# Fitting a minibinder to a STAS/SEC14 domain-containing protein

A surface that mixes aromatic rings with charged groups poses two problems at once: its nonpolar parts must be covered, and its polar parts compensated for any water they lose. An 83-residue helical minibinder faced such a site on its target, a STAS/SEC14 domain-containing protein from unclassified Sphingobacteriales. No measurements enter this account; all structures and effects were predicted.

Target sequence: MNVIIHHEKFKLSVLEDSHLQLSVSGDLHQLEVESIFIGLEQGLEQLRRADGKKVLLADVTKLADVHASGRRVVFLRLYNLGFDRIACFGRTSYIKYLIQFIIIGLRMSDRIRYFESEAAAREWLNS

Starting binder: SEAEAEDAREAAKDEPPLKDLTKKWGPKTKKKAAKTLKKAKKEHEKIKKKAEKTGSPKIKDEARKFLRVVKLMEMGLRLAAEQ

Predicted structure:
């Protein structure tokens, strides 16, 4: 597993034969989200799945907020990275509904899902 | 409160790029958004009542954040209907 980002609010790693693994915490604004997307691009260059698919596991359990400036970056950048599957997991909170709104707004419901446990997220991601 | 609702509606008007996203929404996407909005409204009411009962600043802040998400979803559906 290769670490791409080690930051106070987020960590991004690559398990080369499997997936990108992201964890985020605290409040995210434009600069934090931009840094995450730069790292995601770098991680996708290192990913070596046999099927060539782009896969992300995202732990948002400690995420407190994504401010409007950060949400803008997600709406502009996420679709074009070309992920085949993103599994998010975290608590039942307003963050769940914010993330679900983003998923629906981008029309990515077939490729991105929110789960309330890591086990469920991993199961879906490998199904 | 009405003041909090007005703040949330005003913030939703500036949510970037909601207009462009909703132009691509079909009936399936609108239905999913409406279902999610209904669930979010129910959860908002629960946390709002808890905030009123406890007076907790942390719970009040969560209720305010829930209301912002509810208003974002409502704005998305309104914009989609106008197109």
């Amino acid at each position: 597993m290769n670490v791409i980002i080690h930051h106070e609010k987020f960590k991004l790693s690559v398990l080369e034969d499997s997936h990108l693994q992201l964890s985020v915490s605290g409040d995210l604004h434009q600069l934090e989200v931009e840094s995450i997307f730069i790292g995601l691009e770098q991680g996708l260059e290192q990913l070596r799945r046999a099927d060539g698919k782009k896969v992300l596991l995202a732990d948002v359990t400690k995420l407190a907020d994504v401010h409007a400036s950060g949400r803008r970056v997600v709406f502009l950048r996420l679709y074009n990275l070309g992920f085949d599957r993103i599994a998010c997991f975290g608590r039942t909170s307003y963050i769940k509904y914010l993330i679900q709104f983003i998923i629906i707004g981008l029309r990515m419901s077939d490729r991105i899902r929110y789960f309330e446990s890591e086990a469920a997220a991993r199961e879906w991601l490998n199904s | 409160s009405e003041a909090e609702a007005e703040d949330a509606r005003e913030a939703a008007k500036d949510e970037p790029p909601l207009k462009d996203l909703t132009k691509k929404w079909g009936p399936k996407t609108k239905k999913k958004a409406a279902k999610t909005l209904k669930k979010a409204k129910k959860e908002h009411e629960k946390i709002k009542k808890k905030a009123e009962k406890t007076g907790s600043p942390k719970i009040k802040d969560e209720a305010r954040k829930f209301l912002r998400v509810v208003k974002l979803m409502e704005m998305g559906l309104r914009l989609a209907a106008e197109q």

## 1. D20K+L21R

With D20K+L21R, the binder was predicted to bind more tightly than the starting design. In helix 1, Leu21 had rested on target Phe75. Arg21 kept that contact, hydrogen-bonded to the Phe75 backbone and reached target Gly105, plausibly exploiting both its aliphatic stem and its polar tip. Neither residue at binder position 20 made steady contact. Binder Asp14 took over from Glu15 in pairing with target Arg71, and binder Trp25 gained target Phe101. Both changes were carried forward.

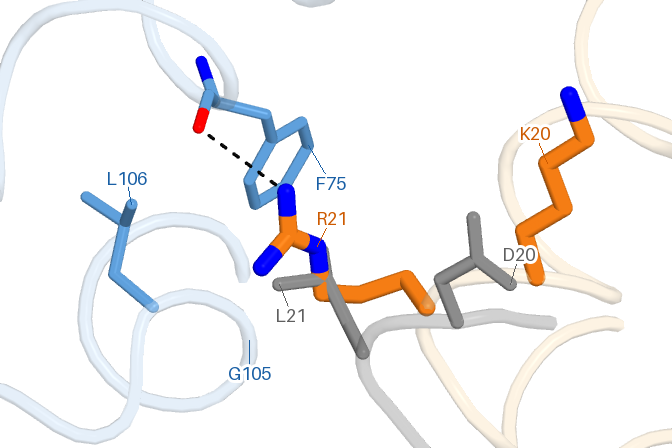
L21R and D20K, with old side chains in gray, new ones in orange and target Phe75, Gly105 and Leu106 in blue. Only one of the repeated predictions is pictured each time, with dashes for its possible hydrogen bonds; a bond that most other predictions lack is treated as absent in the text.

## 2. K32R+A40E+E43W

With K32R+A40E+E43W installed, the mutant was expected to be an inferior binder. In helix 2, Arg32 retained target Ile104 and Ser109, Glu40 stayed against target Tyr97, and Trp43 added a hydrogen bond to that tyrosine. A carboxylate beside the ring may have been costly to desolvate, although binder Trp25 also lost target Phe101.

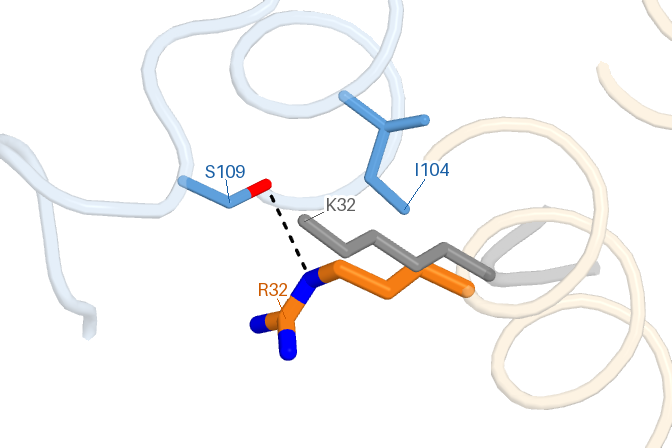
K32R beside target Ile104 and Ser109.

## 3. K32S+K39M+F66Y

The computed effect of K32S+K39M+F66Y on binding, judged against the running best, was about neutral. Binder Ser32 kept target Ile104 but lost Ser109, while Met39 touched target Tyr97 as lysine had. In helix 3, Tyr66 added a hydrogen bond to the backbone of target Tyr94. Gains and losses may have cancelled, and nothing was retained.

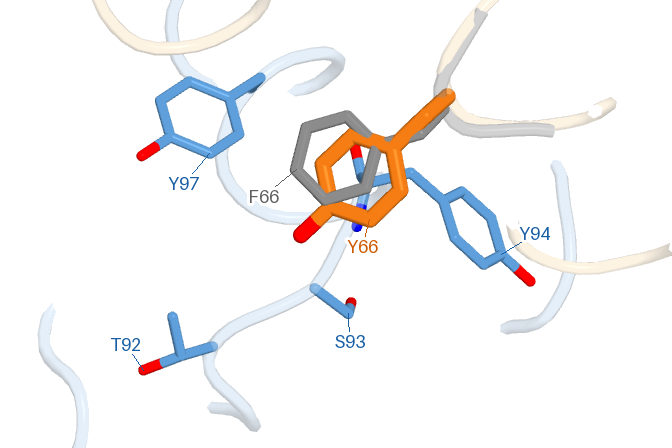
F66Y with target Thr92, Ser93, Tyr94 and Tyr97.

## 4. E62M+L72M

Bearing E62M+L72M, the binder was predicted to bind far less strongly. Glu62 in helix 3 had formed a salt bridge with target Arg91 and touched Tyr94; uncharged Met62 did neither. Binder Met72 still met target Phe101, but Trp25 lost that ring, and binder Asp14 ceded target Arg71 to Glu15. The cost could not be assigned to either change alone.

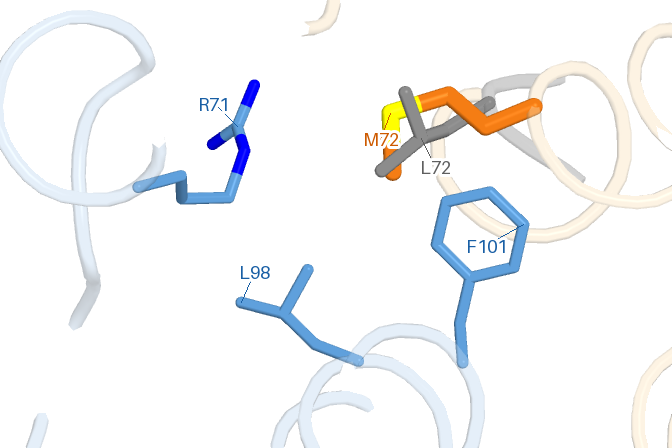
L72M with target Arg71, Leu98 and Phe101.

## 5. K24L+E43R+K65L

What K24L+E43R+K65L did, essentially, was leave predicted binding as it was. Binder Leu24 preserved a hydrogen bond to target Arg107, which came from the binder backbone. Arg43 and Leu65 still lay against target Tyr97 and Tyr94, respectively, suggesting that these contacts needed no particular charge. Binder Glu62 lost its bridge to target Arg91 without a net penalty.

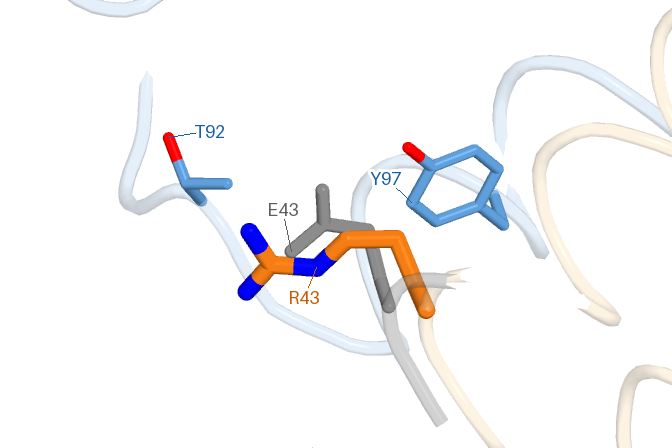
E43R beside target Thr92 and Tyr97.

## 6. L18M+T36E

With L18M+T36E, the modelled binder appeared to bind about as tightly as the running best. Met18 in helix 1 replaced leucine on target Phe101, one nonpolar chain for another. Glu36 in helix 2 kept target Ile104 and extended to Gln100, with no evident benefit.

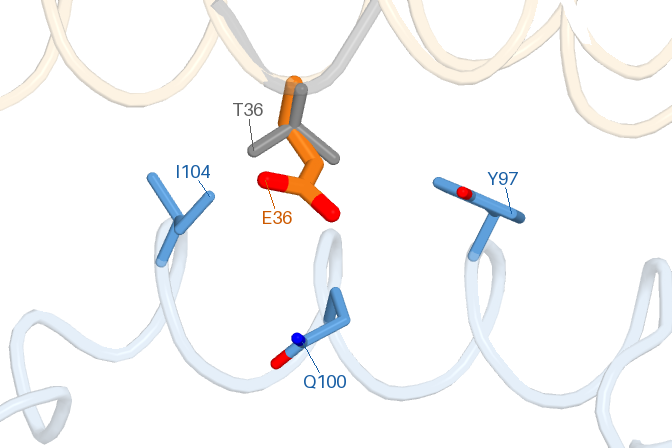
T36E with target Tyr97, Gln100 and Ile104.

## 7. K32A+E43R+L72M

With K32A+E43R+L72M installed, the mutant was predicted to be a far inferior binder. Short Ala32 lost target Ser109 and only grazed Ile104. Binder Arg43 remained on target Tyr97, and Met72 touched target Leu98 as well as Phe101. This mutant shared with mutant 4 both L72M and the loss of the bridge from binder Asp14 to target Arg71. Branched leucine may therefore have seated the binder better than flexible methionine, though the change was never isolated.

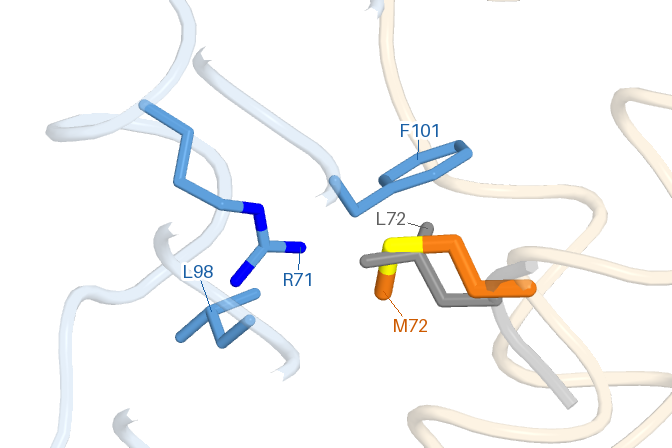
L72M among target Arg71, Leu98 and Phe101.

## 8. K13E+M73V

The predicted effect of K13E+M73V on binding was an improvement. In helix 1, Lys13 had only brushed target Ala68 and Arg72, whereas Glu13 settled against Ala68, and binder Glu10 gained hydrogen bonds to target His67 and the Ala68 backbone. An acid plausibly suited this arginine-bearing region better. In helix 3, the shorter Val73 gave up target Tyr97 but kept Phe101. The pair entered the running best.

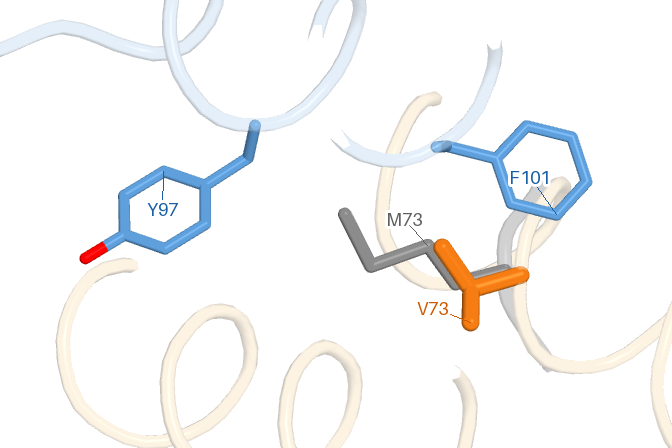
M73V with target Tyr97 and Phe101.

## 9. E10Q+R21V+A40Y

Bearing E10Q+R21V+A40Y, the binder was computed to bind more strongly. Gln10 exchanged a salt bridge with target Arg71 for a hydrogen bond. Val21 surrendered arginine's hydrogen bond but fitted against target Phe75, Gly105 and Leu106, while binder Pro17 and Leu18 closed onto Phe75. Tyr40 kept alanine's contact with target Tyr97 and added a hydrogen bond to its backbone. Better nonpolar coverage may have outweighed the polar losses. All three changes were carried forward.

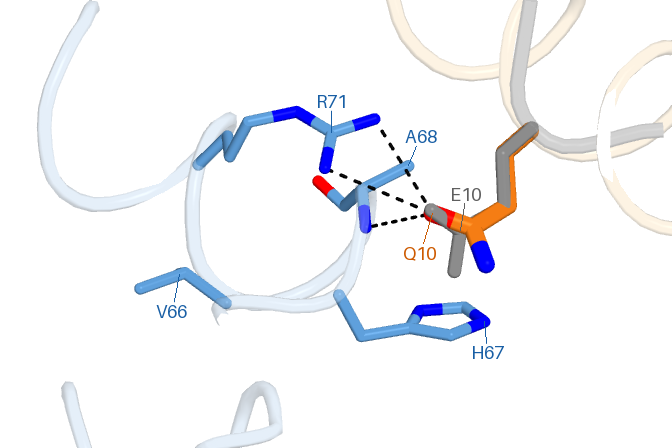
E10Q with target Val66, His67, Ala68 and Arg71.

## 10. Y40A+V73Y

What Y40A+V73Y did was leave computed binding roughly where it stood. Binder Ala40 lost the hydrogen bond to the backbone of target Tyr97, but Tyr73 bonded to that backbone and to that of target Phe101. A tyrosine on helix 3 may thus have stood in for one on helix 2. The running best was unchanged.

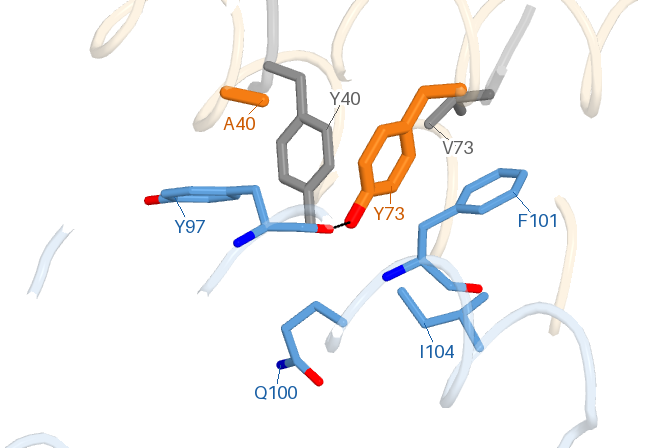
V73Y and Y40A with target Tyr97, Gln100, Phe101 and Ile104.

## 11. W25Q+Y40M+E62T

With W25Q+Y40M+E62T, the binder was predicted to bind far less tightly. Loop residue Trp25 had covered target Phe101 and Gly105, and binder Trp25, Tyr40 and Glu62 had hydrogen-bonded to the target backbone at Gly105, Tyr97 and Tyr94, respectively. The mutant could not be placed reliably, so its contacts were unknown. Removal of the broad indole ring was one plausible cause.

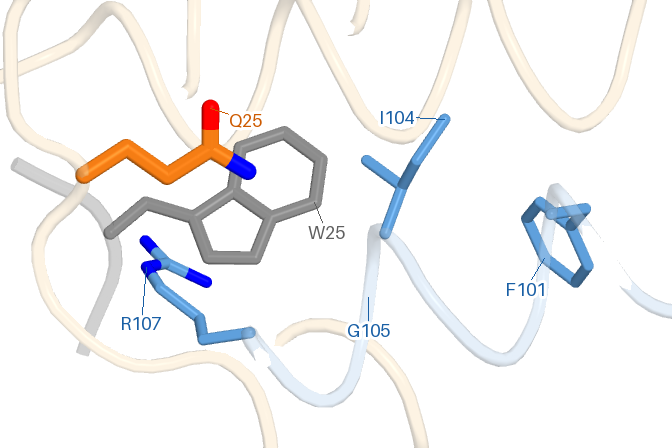
W25Q with target Phe101, Ile104, Gly105 and Arg107.

## 12. D14N+F66L

With D14N+F66L installed, the mutant was expected to be a poorer binder. Neutral Asn14 lost the salt bridge to target Arg71; binder Glu15 took it up, and Gln10 left target His67 and Ala68. In helix 3, Leu66 kept target Tyr97 but lost Tyr94. The bridge from Asp14 may have helped to position helix 1.

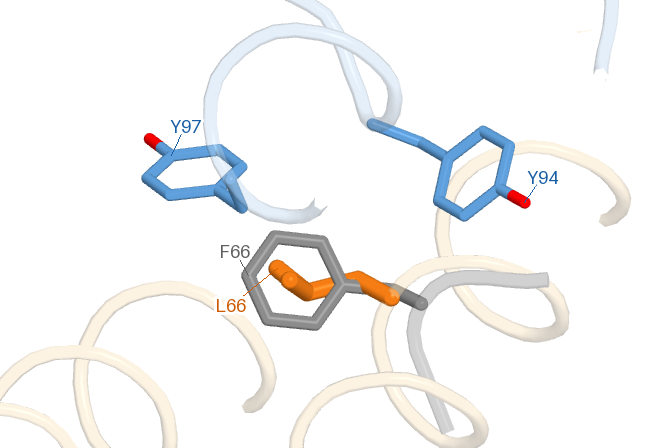
F66L beside target Tyr94 and Tyr97.

## 13. F66V+R68K

The modelled effect of F66V+R68K on binding was about neutral. Binder Val66 still touched target Tyr94 and Tyr97, suggesting that a ring was dispensable here. Lys68, like arginine, paired with target Asp65 while lying near the similarly charged Arg71, and it also reached Tyr94.

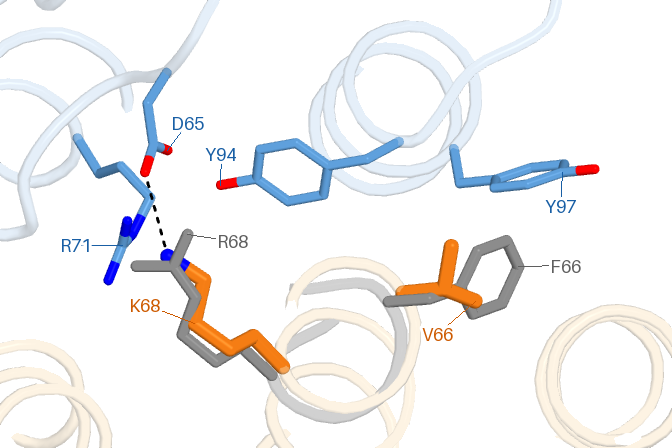
R68K and F66V with target Asp65, Arg71, Tyr94 and Tyr97.

## 14. K24E+K32E

Bearing K24E+K32E, the binder was predicted to bind with essentially unchanged strength. Glu24 removed a positive charge beside target Arg107 but formed no salt bridge, and Glu32 reproduced lysine's contacts with target Ile104 and Ser109. Water may have screened the charges at this edge.

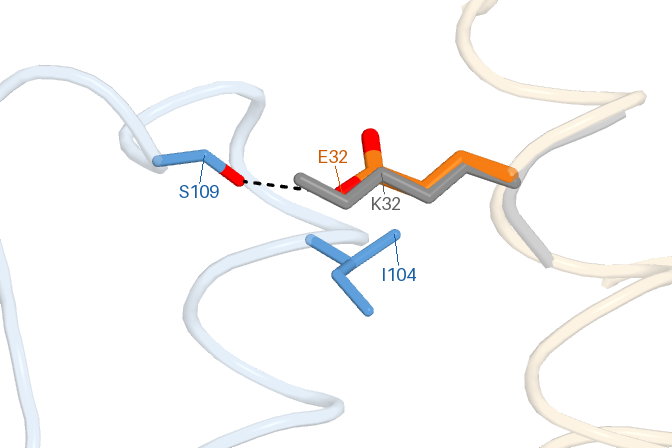
K32E beside target Ile104 and Ser109.

## 15. E13R+K20E

What E13R+K20E did was sharply reduce predicted binding. Binder Glu13 and Lys20 had leaned on target Ala68 and Leu76, respectively, and neither replacement found a steady partner. Binder Gln10 also lost target His67 and Ala68. Repulsion between Arg13 and the target's nearby arginines may have displaced helix 1, although the two reversals were not separated.

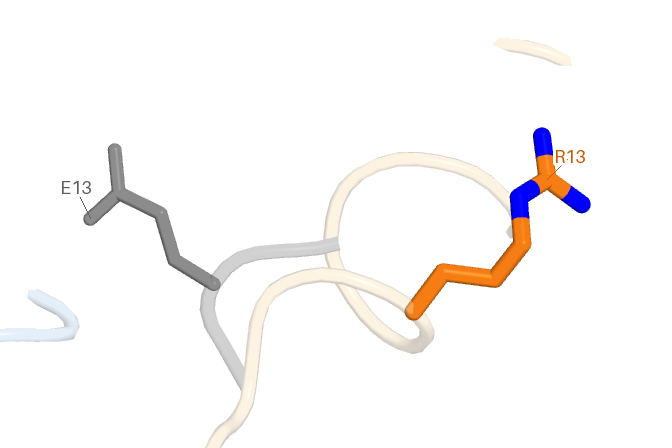
E13R, with the old binder laid onto the new pose and no target residue near enough to draw.

## 16. Y40A+V73I

With Y40A+V73I, the modelled binder appeared to bind about as tightly as before. Binder Ile73 stayed on target Phe101, and Ala40 touched target Tyr97 without tyrosine's hydrogen bond. Isoleucine could not replace that bond, which suggested that it contributed little and that mutant 10 had needed little compensation.

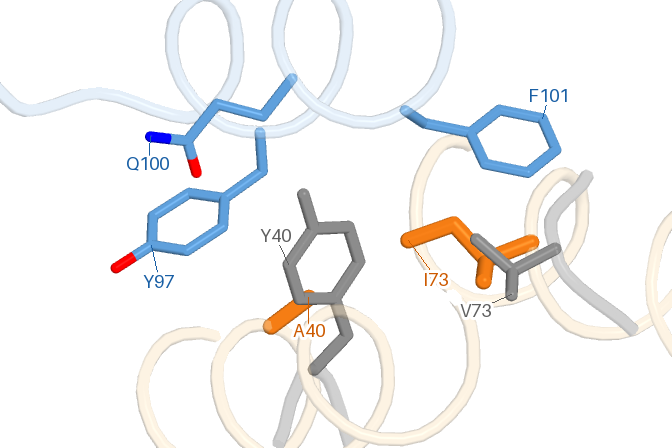
Y40A and V73I with target Tyr97, Gln100 and Phe101.

## 17. K24E+W25Y+V73W

With K24E+W25Y+V73W installed, the mutant was predicted to be a much poorer binder. Tyr25 still touched target Gly105 but lost both the hydrogen bond to its backbone and the contact with Phe101. Bulky Trp73 spread over target Gln100, Phe101 and Ile104, while binder Pro17 left target Phe75 and Leu76. A new salt bridge from binder Glu24 to target Arg107 did not make up the difference. The smaller loop ring, wedging by Trp73, or both may have been responsible.

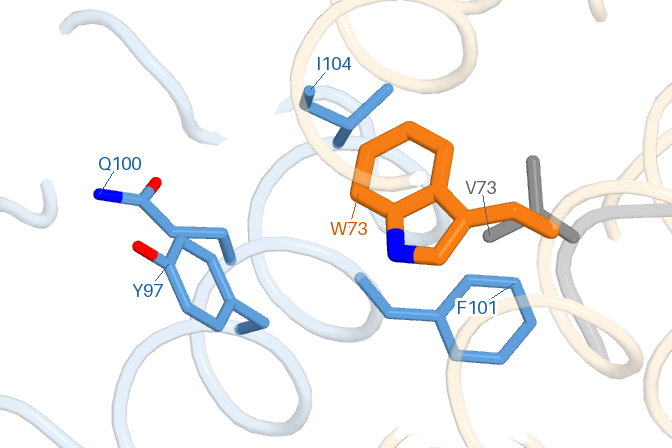
V73W with target Tyr97, Gln100, Phe101 and Ile104.

## The resulting design and its lessons

Mutant 9 was the best overall, with far better predicted binding than the start, from which it differed by E10Q+K13E+D20K+L21V+A40Y+M73V.

Final binder: SEAEAEDARQAAEDEPPLKKVTKKWGPKTKKKAAKTLKKYKKEHEKIKKKAEKTGSPKIKDEARKFLRVVKLVEMGLRLAAEQ

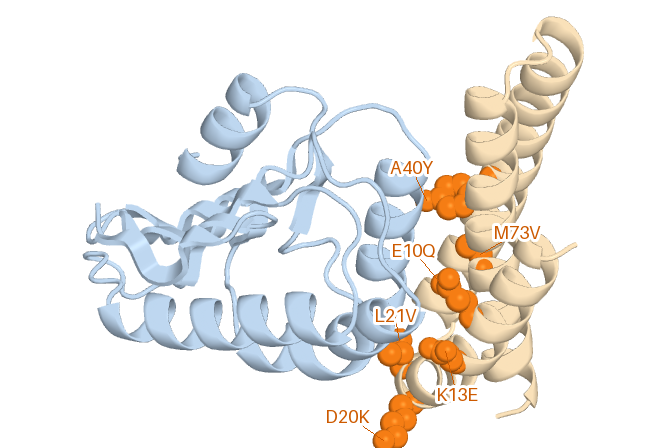
The final complex, with the target in pale blue, the binder in pale orange and side chains that differ from the start as orange spheres.

The predictions favored a nonpolar center, with binder Pro17, Leu18 and Val21 over target Phe75, and binder Leu18, Trp25, Leu72 and Val73 around target Phe101. Tryptophan seemed suited to position 25 because it offered both a broad ring and a hydrogen bond to the target backbone. Along helix 1, they favored a hydrogen-bonding residue at 10 and acids at 13 and 14, facing target His67, Ala68 and Arg71. Coverage of target Tyr94 and Tyr97 was more permissive, accepting alanine or tyrosine at binder position 40 and valine or an aromatic ring at 66. Binder positions 24 and 32 tolerated a joint charge reversal.

The changes to avoid, each seen only in combination, were replacing binder Trp25, neutralizing Asp14, reversing the charges at 13 and 20, and introducing glutamate at 40, methionine at 72 or tryptophan at 73. Both replacements of binder Glu62 also accompanied large predicted losses.